Mutations in a minibinder against a DUF503 domain-containing protein

The target is a DUF503 domain-containing protein from Planctomycetota.

Target sequence: MVLAILQFELLIPGAESLKDKRRVVNSLKDRLHREHQVSVAEVGLLDTPHAARMALALVTNDGRRAGQTLDRITTRLRALNEAELGDCSREILHDPKGEDSAPGPDGPDRSLDSEMLRRALDESEDAA

Starting binder sequence: DEEEEENEEEIEELEEMIKQAEEDLKQAKEFGEDSSDTQKIAYIEYLLEEEINFLEIMLKEAKQ

All structures and binding changes described here are computed predictions, and none has been checked by experiment.

Variant 1. Mutating binder leucine 47 to glutamine is predicted to weaken binding greatly. In the starting design, Leu47 projects from the second helix onto a target strand at Ala55, Leu56 and Ala57. With glutamine, no reliable placement emerges. This nonpolar patch probably cannot compensate an amide for the water it loses on burial. The starting design remains the current lead.

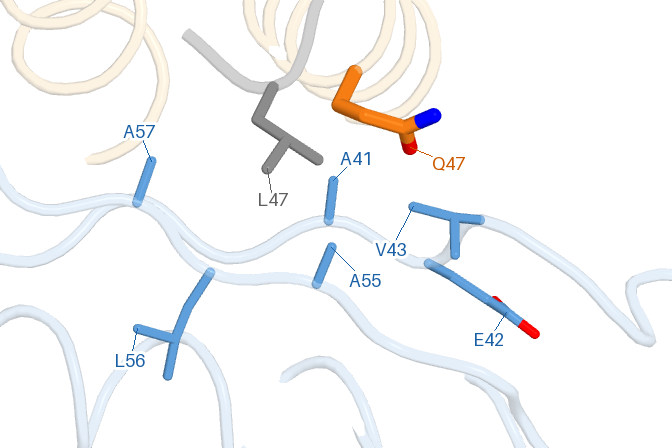
Leucine 47 to glutamine near target Ala55, Leu56 and Ala57, with the old side chain gray, the new one orange and target residues blue. Dashes in these pictures mark polar contacts in a single prediction; only those that persist from model to model count as bonds in the text.

Variant 2. Binder aspartate 37 to leucine and glutamine 39 to leucine together weaken predicted binding. Loop position 37 rests against target Leu93 before and after. On the second helix, Gln39 only grazes target Ser114, Leu117 and Leu121, whereas Leu39 packs against Ser114, Leu117 and Arg118. Binder Met17 also reaches target Arg34. The added packing does not explain the decline, and neither mutation is kept.

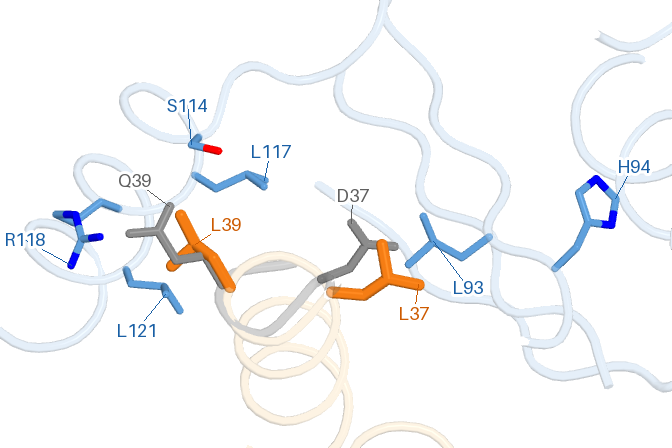
Aspartate 37 to leucine and glutamine 39 to leucine, with target Leu93, Ser114, Leu117 and Arg118.

Variant 3. Changing binder leucine 48 to isoleucine is predicted to strengthen binding. Leu48, on the second helix, lies just within reach of target Ser39, Ala57 and Val59, while Ile48 settles against Ser39. Binder Ile44 gains contact with target Ala57, and binder Lys40 leaves target Leu117. Branching closer to the backbone may fit this strand surface better at the same volume. This variant becomes the current lead.

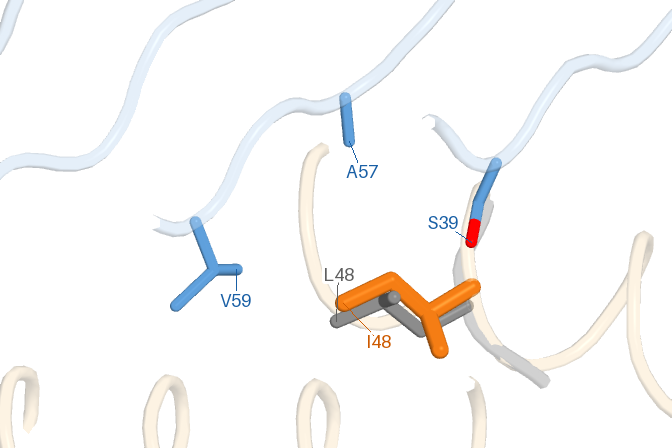
Leucine 48 to isoleucine, with target Ser39, Ala57 and Val59.

Variant 4. Binder tyrosine 43 to phenylalanine leaves predicted binding about the same. Tyr43, on the second helix, lies against target Ile5, Ala55, Leu117 and Ala120 and hydrogen bonds to Gln7. Phenylalanine lacks the hydroxyl for that bond, but keeps the packing and extends it to target Gln7 and Val43. In this background the ring alone appears sufficient. Tyrosine is retained.

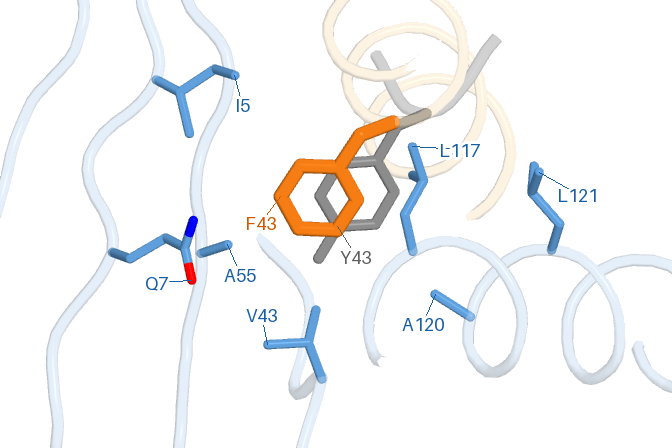
Tyrosine 43 to phenylalanine, with target Ile5, Gln7, Val43, Ala55, Leu117 and Ala120.

Variant 5. Combining binder isoleucine 44 to threonine with tyrosine 46 to aspartate is predicted to weaken binding sharply. Both positions are on the second helix. Ile44 covers target Leu3, Ile5 and Ala57, which the smaller, more polar threonine hardly reaches. Tyr46 brushes target Val43 and Ala120, whereas aspartate finds no lasting partner. Binder Tyr43 also loses target Leu117 and Ala120. Reduced nonpolar coverage is a plausible cause, but the two effects cannot be separated. Both mutations are dropped.

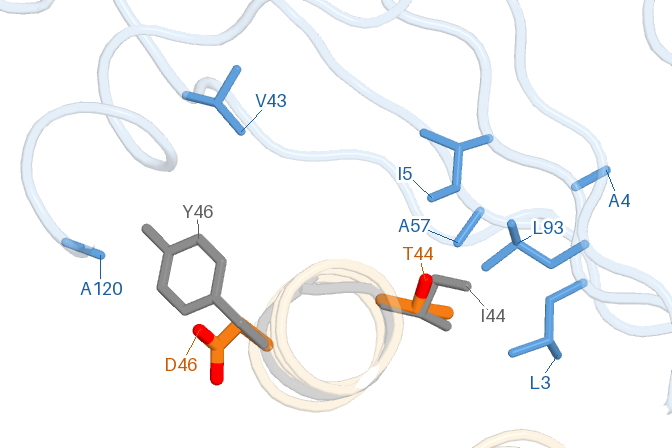
Isoleucine 44 to threonine and tyrosine 46 to aspartate, with target Leu3, Ile5, Val43, Ala57 and Ala120.

Variant 6. With binder aspartate 34 changed to arginine and glutamate 51 to aspartate, binding is predicted to strengthen. On the first helix, Asp34 touches target Lys97, while Arg34 forms a salt bridge with target Asp95 in the same loop. On the second helix, Glu51 packs against target Ser39 and hydrogen bonds to His33 and the Val40 backbone. The shorter Asp51 keeps the Ser39 packing and His33 bond, and exchanges the backbone bond for one to Ser39. Binder Ile44 loses target Ala57. Either new polar interaction could contribute, and both mutations enter the current lead.

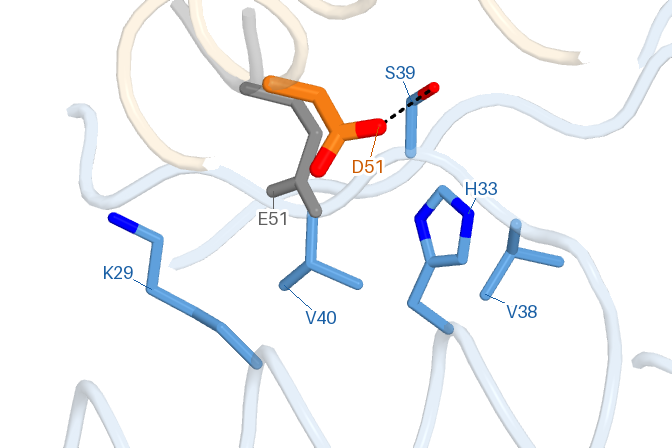
Glutamate 51 to aspartate, with target His33, Ser39 and Val40.

Variant 7. Replacing binder methionine 58 with histidine is predicted to weaken binding. Late in the second helix, Met58 skims target Asp30, and His58 makes similarly faint contact with target Asn26. These marginal contacts do not account for the result, although histidine generally supports a helix less well than methionine. Met58 stays.

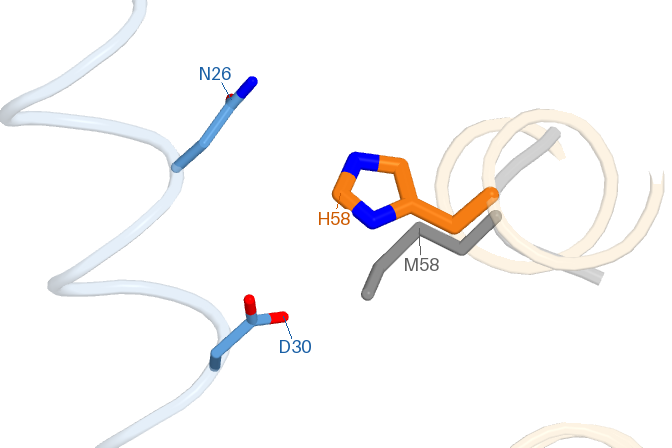
Methionine 58 to histidine, with target Asn26 and Asp30.

Variant 8. Binder alanine 28 to valine, paired with tyrosine 43 to glutamate, greatly weakens predicted binding. On the first helix, Val28 packs against target Leu3, which alanine scarcely reaches. Glu43, however, holds no stable contact, giving up the tyrosine's packing on target Ile5, Ala55, Met116, Leu117 and Ala120 and its bond to Gln7. Binder Asp37 leaves target Leu93, while binder Leu47 and Asp51 gain target Val40 and binder Leu55 gains target His33. Placing a charge where a ring covered nonpolar surface is the likelier cause, though it is not tested alone. The current lead is unchanged.

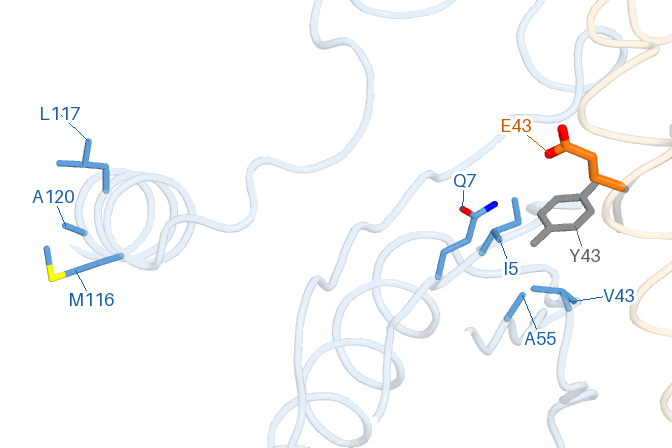
Tyrosine 43 to glutamate, with target Ile5, Gln7, Ala55, Met116, Leu117 and Ala120.

Variant 9. Mutation of binder isoleucine 41 to phenylalanine is predicted to weaken binding. This second-helix position goes from light contact with target Leu3 and Leu93 to packing against both. Binder Leu47 gains target Ser39 and binder Leu55 gains target His33, but binder Asp37 loses target Leu93 and binder Tyr43 loses target Ile5. The larger ring may shift the helix at the expense of existing contacts. Isoleucine is kept.

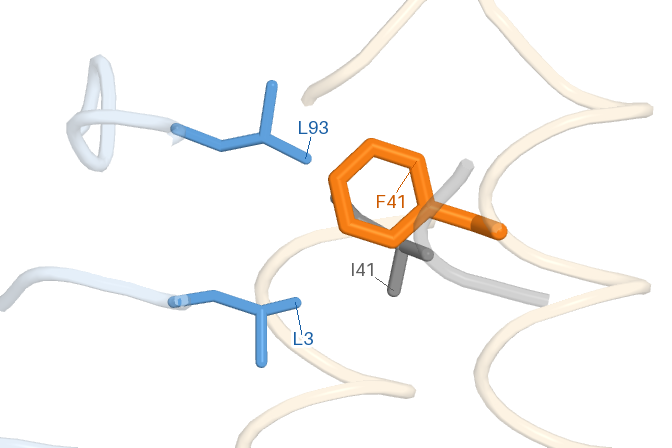
Isoleucine 41 to phenylalanine, with target Leu3 and Leu93.

Variant 10. When binder phenylalanine 31 becomes tryptophan and arginine 34 becomes glutamate, predicted binding weakens. Phe31, on the first helix, sits among target Met1, Leu3, Leu93, His94 and Asp95, and tryptophan adds Val2 and Pro96. Glu34 replaces the salt bridge to target Asp95 with one to Lys97. The indole may be too bulky, or Lys97 may be the less useful partner, but the contacts do not settle this. Neither change is carried forward.

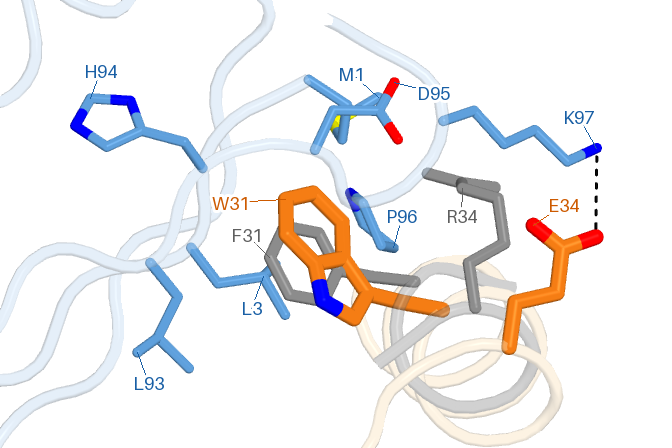
Phenylalanine 31 to tryptophan and arginine 34 to glutamate, with target Met1, Leu3 and Leu93 through Lys97.

Variant 11. Binder arginine 34 to proline is predicted to weaken binding. The salt bridge to target Asp95 gives way to packing against target Pro96, and binder Tyr43 adds packing on target Gln7. Proline has no charge and may also disturb the end of the first helix. Together with variants 6 and 10, this suggests that pairing with Asp95 is useful. Arg34 remains in the binder.

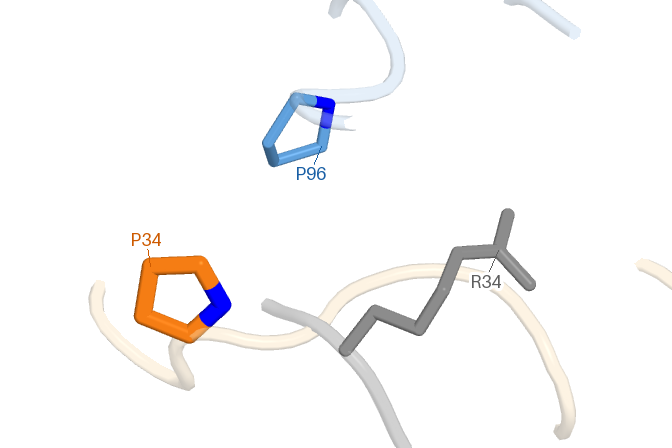
Arginine 34 to proline beside target Pro96, with the old binder superimposed on the new pose.

Variant 12. Substituting binder isoleucine 44 with phenylalanine weakens binding in the prediction. Ile44 contacts target Leu3 and Ile5, and the ring spreads further, onto Ala4, Ala57, Leu58 and Val59. Binder Asp37 again loses target Leu93. The broader contact may reflect crowding against the strands. Considered with the threonine in variant 5, this position seems to suit a medium-sized nonpolar side chain. The current lead keeps Ile44.

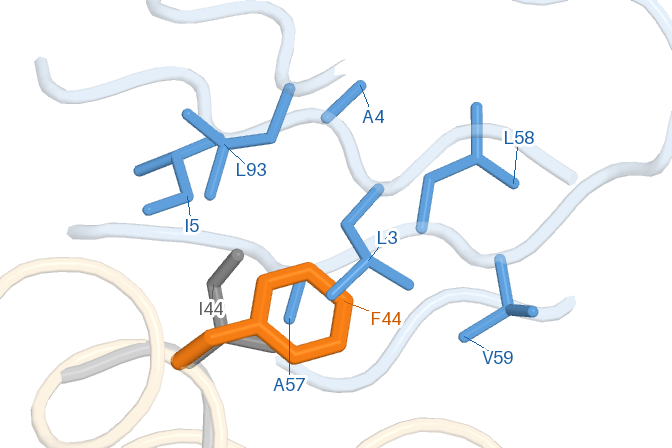
Isoleucine 44 to phenylalanine, with target Leu3, Ala4, Ile5, Ala57, Leu58 and Val59.

Variant 13. For binder leucine 55 to lysine, the prediction is weaker binding. Leu55, on the second helix, only brushes target His33, while lysine packs against it. The closer contact does not explain the loss, though a positive charge may be unwelcome near target Lys29. The mutation is discarded.

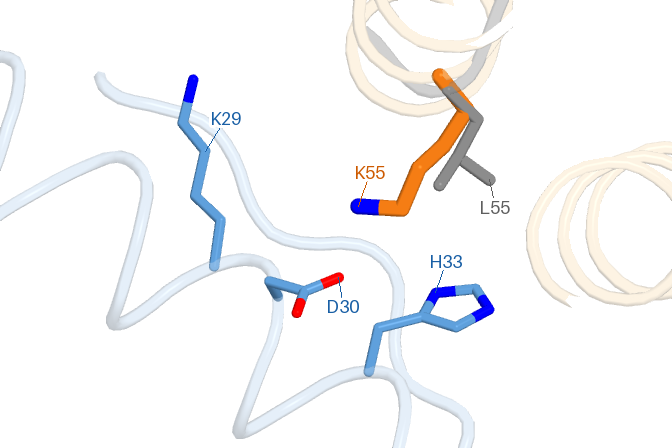
Leucine 55 to lysine, with target Lys29, Asp30 and His33.

Variant 14. Changing binder lysine 40 to histidine has no appreciable effect on predicted binding. Early in the second helix, Lys40 packs against target Glu91, Leu93 and Asp113 and forms salt bridges with both acids. His40 has neither bridge, but packs against target Ile5, Glu91, Leu93 and Leu117. The new nonpolar contacts may offset the lost charge pairs. Lysine stays in the current lead.

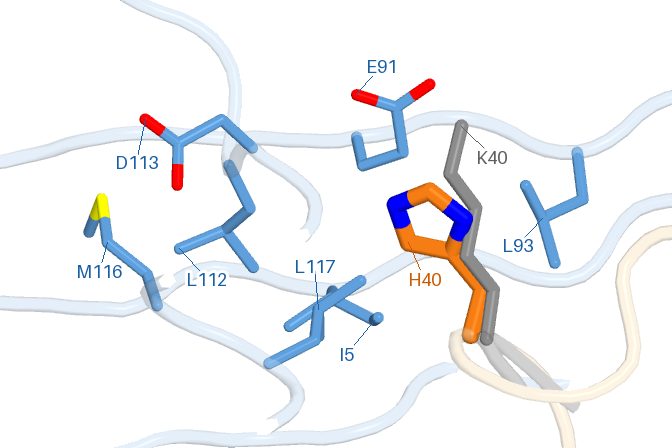
Lysine 40 to histidine, with target Ile5, Glu91, Leu93, Asp113 and Leu117.

Variant 15. Mutating binder methionine 17 to tyrosine is predicted to strengthen binding. Both side chains reach from the first helix to His33 and Arg34 on a target helix. A flat, rigid ring may suit the imidazole and guanidinium groups better than flexible methionine does. Binder Gln20 now meets target Gln37. Binder Asp51 adds packing on target His33 and trades its Ser39 hydrogen bond for one to the Val40 backbone, while binder Lys40 packs less closely on target Glu91. This variant becomes the current lead.

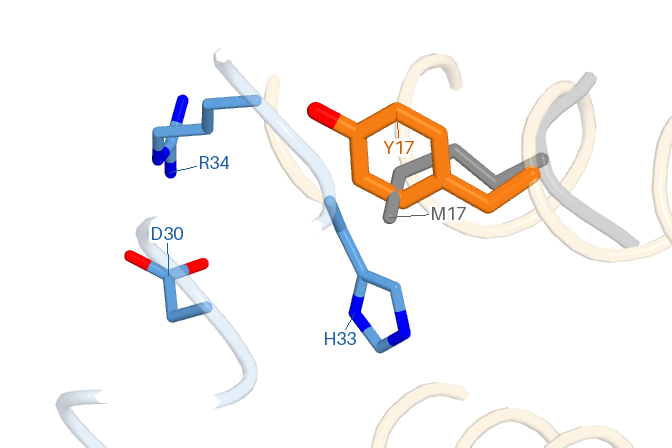
Methionine 17 to tyrosine, with target Asp30, His33 and Arg34.

Variant 16. Binder tyrosine 43 to phenylalanine, now made in the current lead, is predicted to weaken binding. The ring keeps target Ile5 and Ala55 and adds packing on Gln7 and Val43, but the Gln7 hydrogen bond is lost. Binder Lys40 regains packing on target Glu91. The same mutation is neutral in variant 4, where the ring also lies against target Leu117 and Ala120. The hydroxyl may matter more without that support, so its value appears to depend on background. Tyr43 is retained.

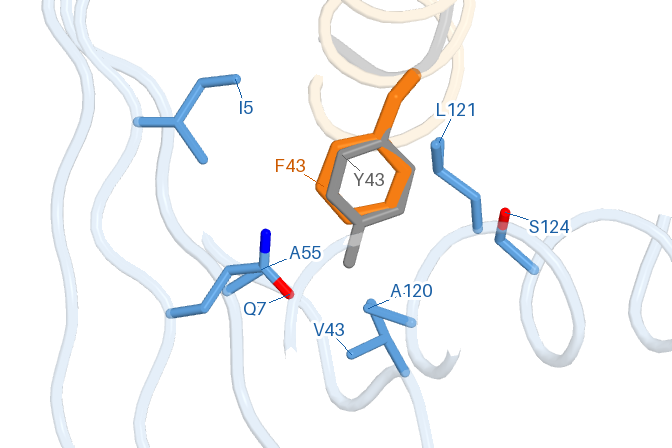
Tyrosine 43 to phenylalanine near target Ile5, Gln7, Val43 and Ala55, with the old binder superimposed on the new pose.

The best design overall is variant 15, carrying methionine 17 to tyrosine, aspartate 34 to arginine, leucine 48 to isoleucine and glutamate 51 to aspartate. It is predicted to bind much more strongly than the starting design, and its interface is modelled with confidence.

Final binder sequence: DEEEEENEEEIEELEEYIKQAEEDLKQAKEFGERSSDTQKIAYIEYLIEEDINFLEIMLKEAKQ

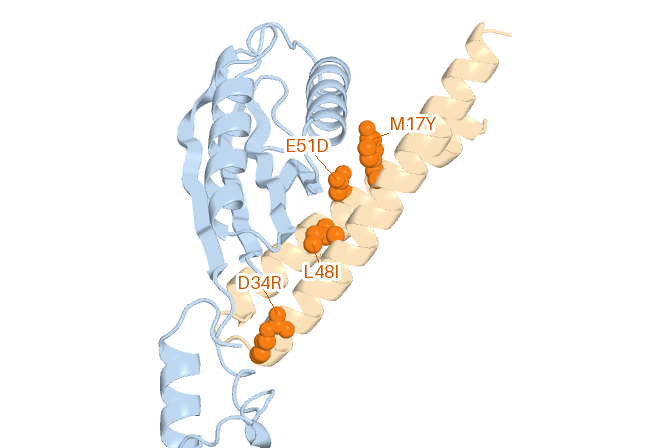
The final complex, with the target pale blue, the binder pale orange and side chains that differ from the start shown as orange spheres.

The predictions favor a binder that covers the target's strands with closely fitting nonpolar side chains. Binder Leu47 lies over target Ala55 to Ala57, Ile44 over Leu3 and Ile5, and Ile48 against Ser39. Aromatic residues surround these, with binder Phe31 by target Leu3 and Leu93, Tyr17 against His33 and Arg34, and Tyr43 over Ile5 and Ala55 with its hydroxyl toward Gln7. The favored polar contacts join binder Arg34 to target Asp95, and binder Asp51 to target His33 and the Val40 backbone. Binder position 40 accepts lysine or histidine.

The predictions disfavor glutamine at binder position 47 and, on the evidence of paired mutations, a charge at 43 or a small polar residue at 44. They also argue against phenylalanine at 41 or 44, proline at 34, lysine at 55 and histidine at 58. Several variants add contacts yet weaken predicted binding, so fit appears to matter more than bulk.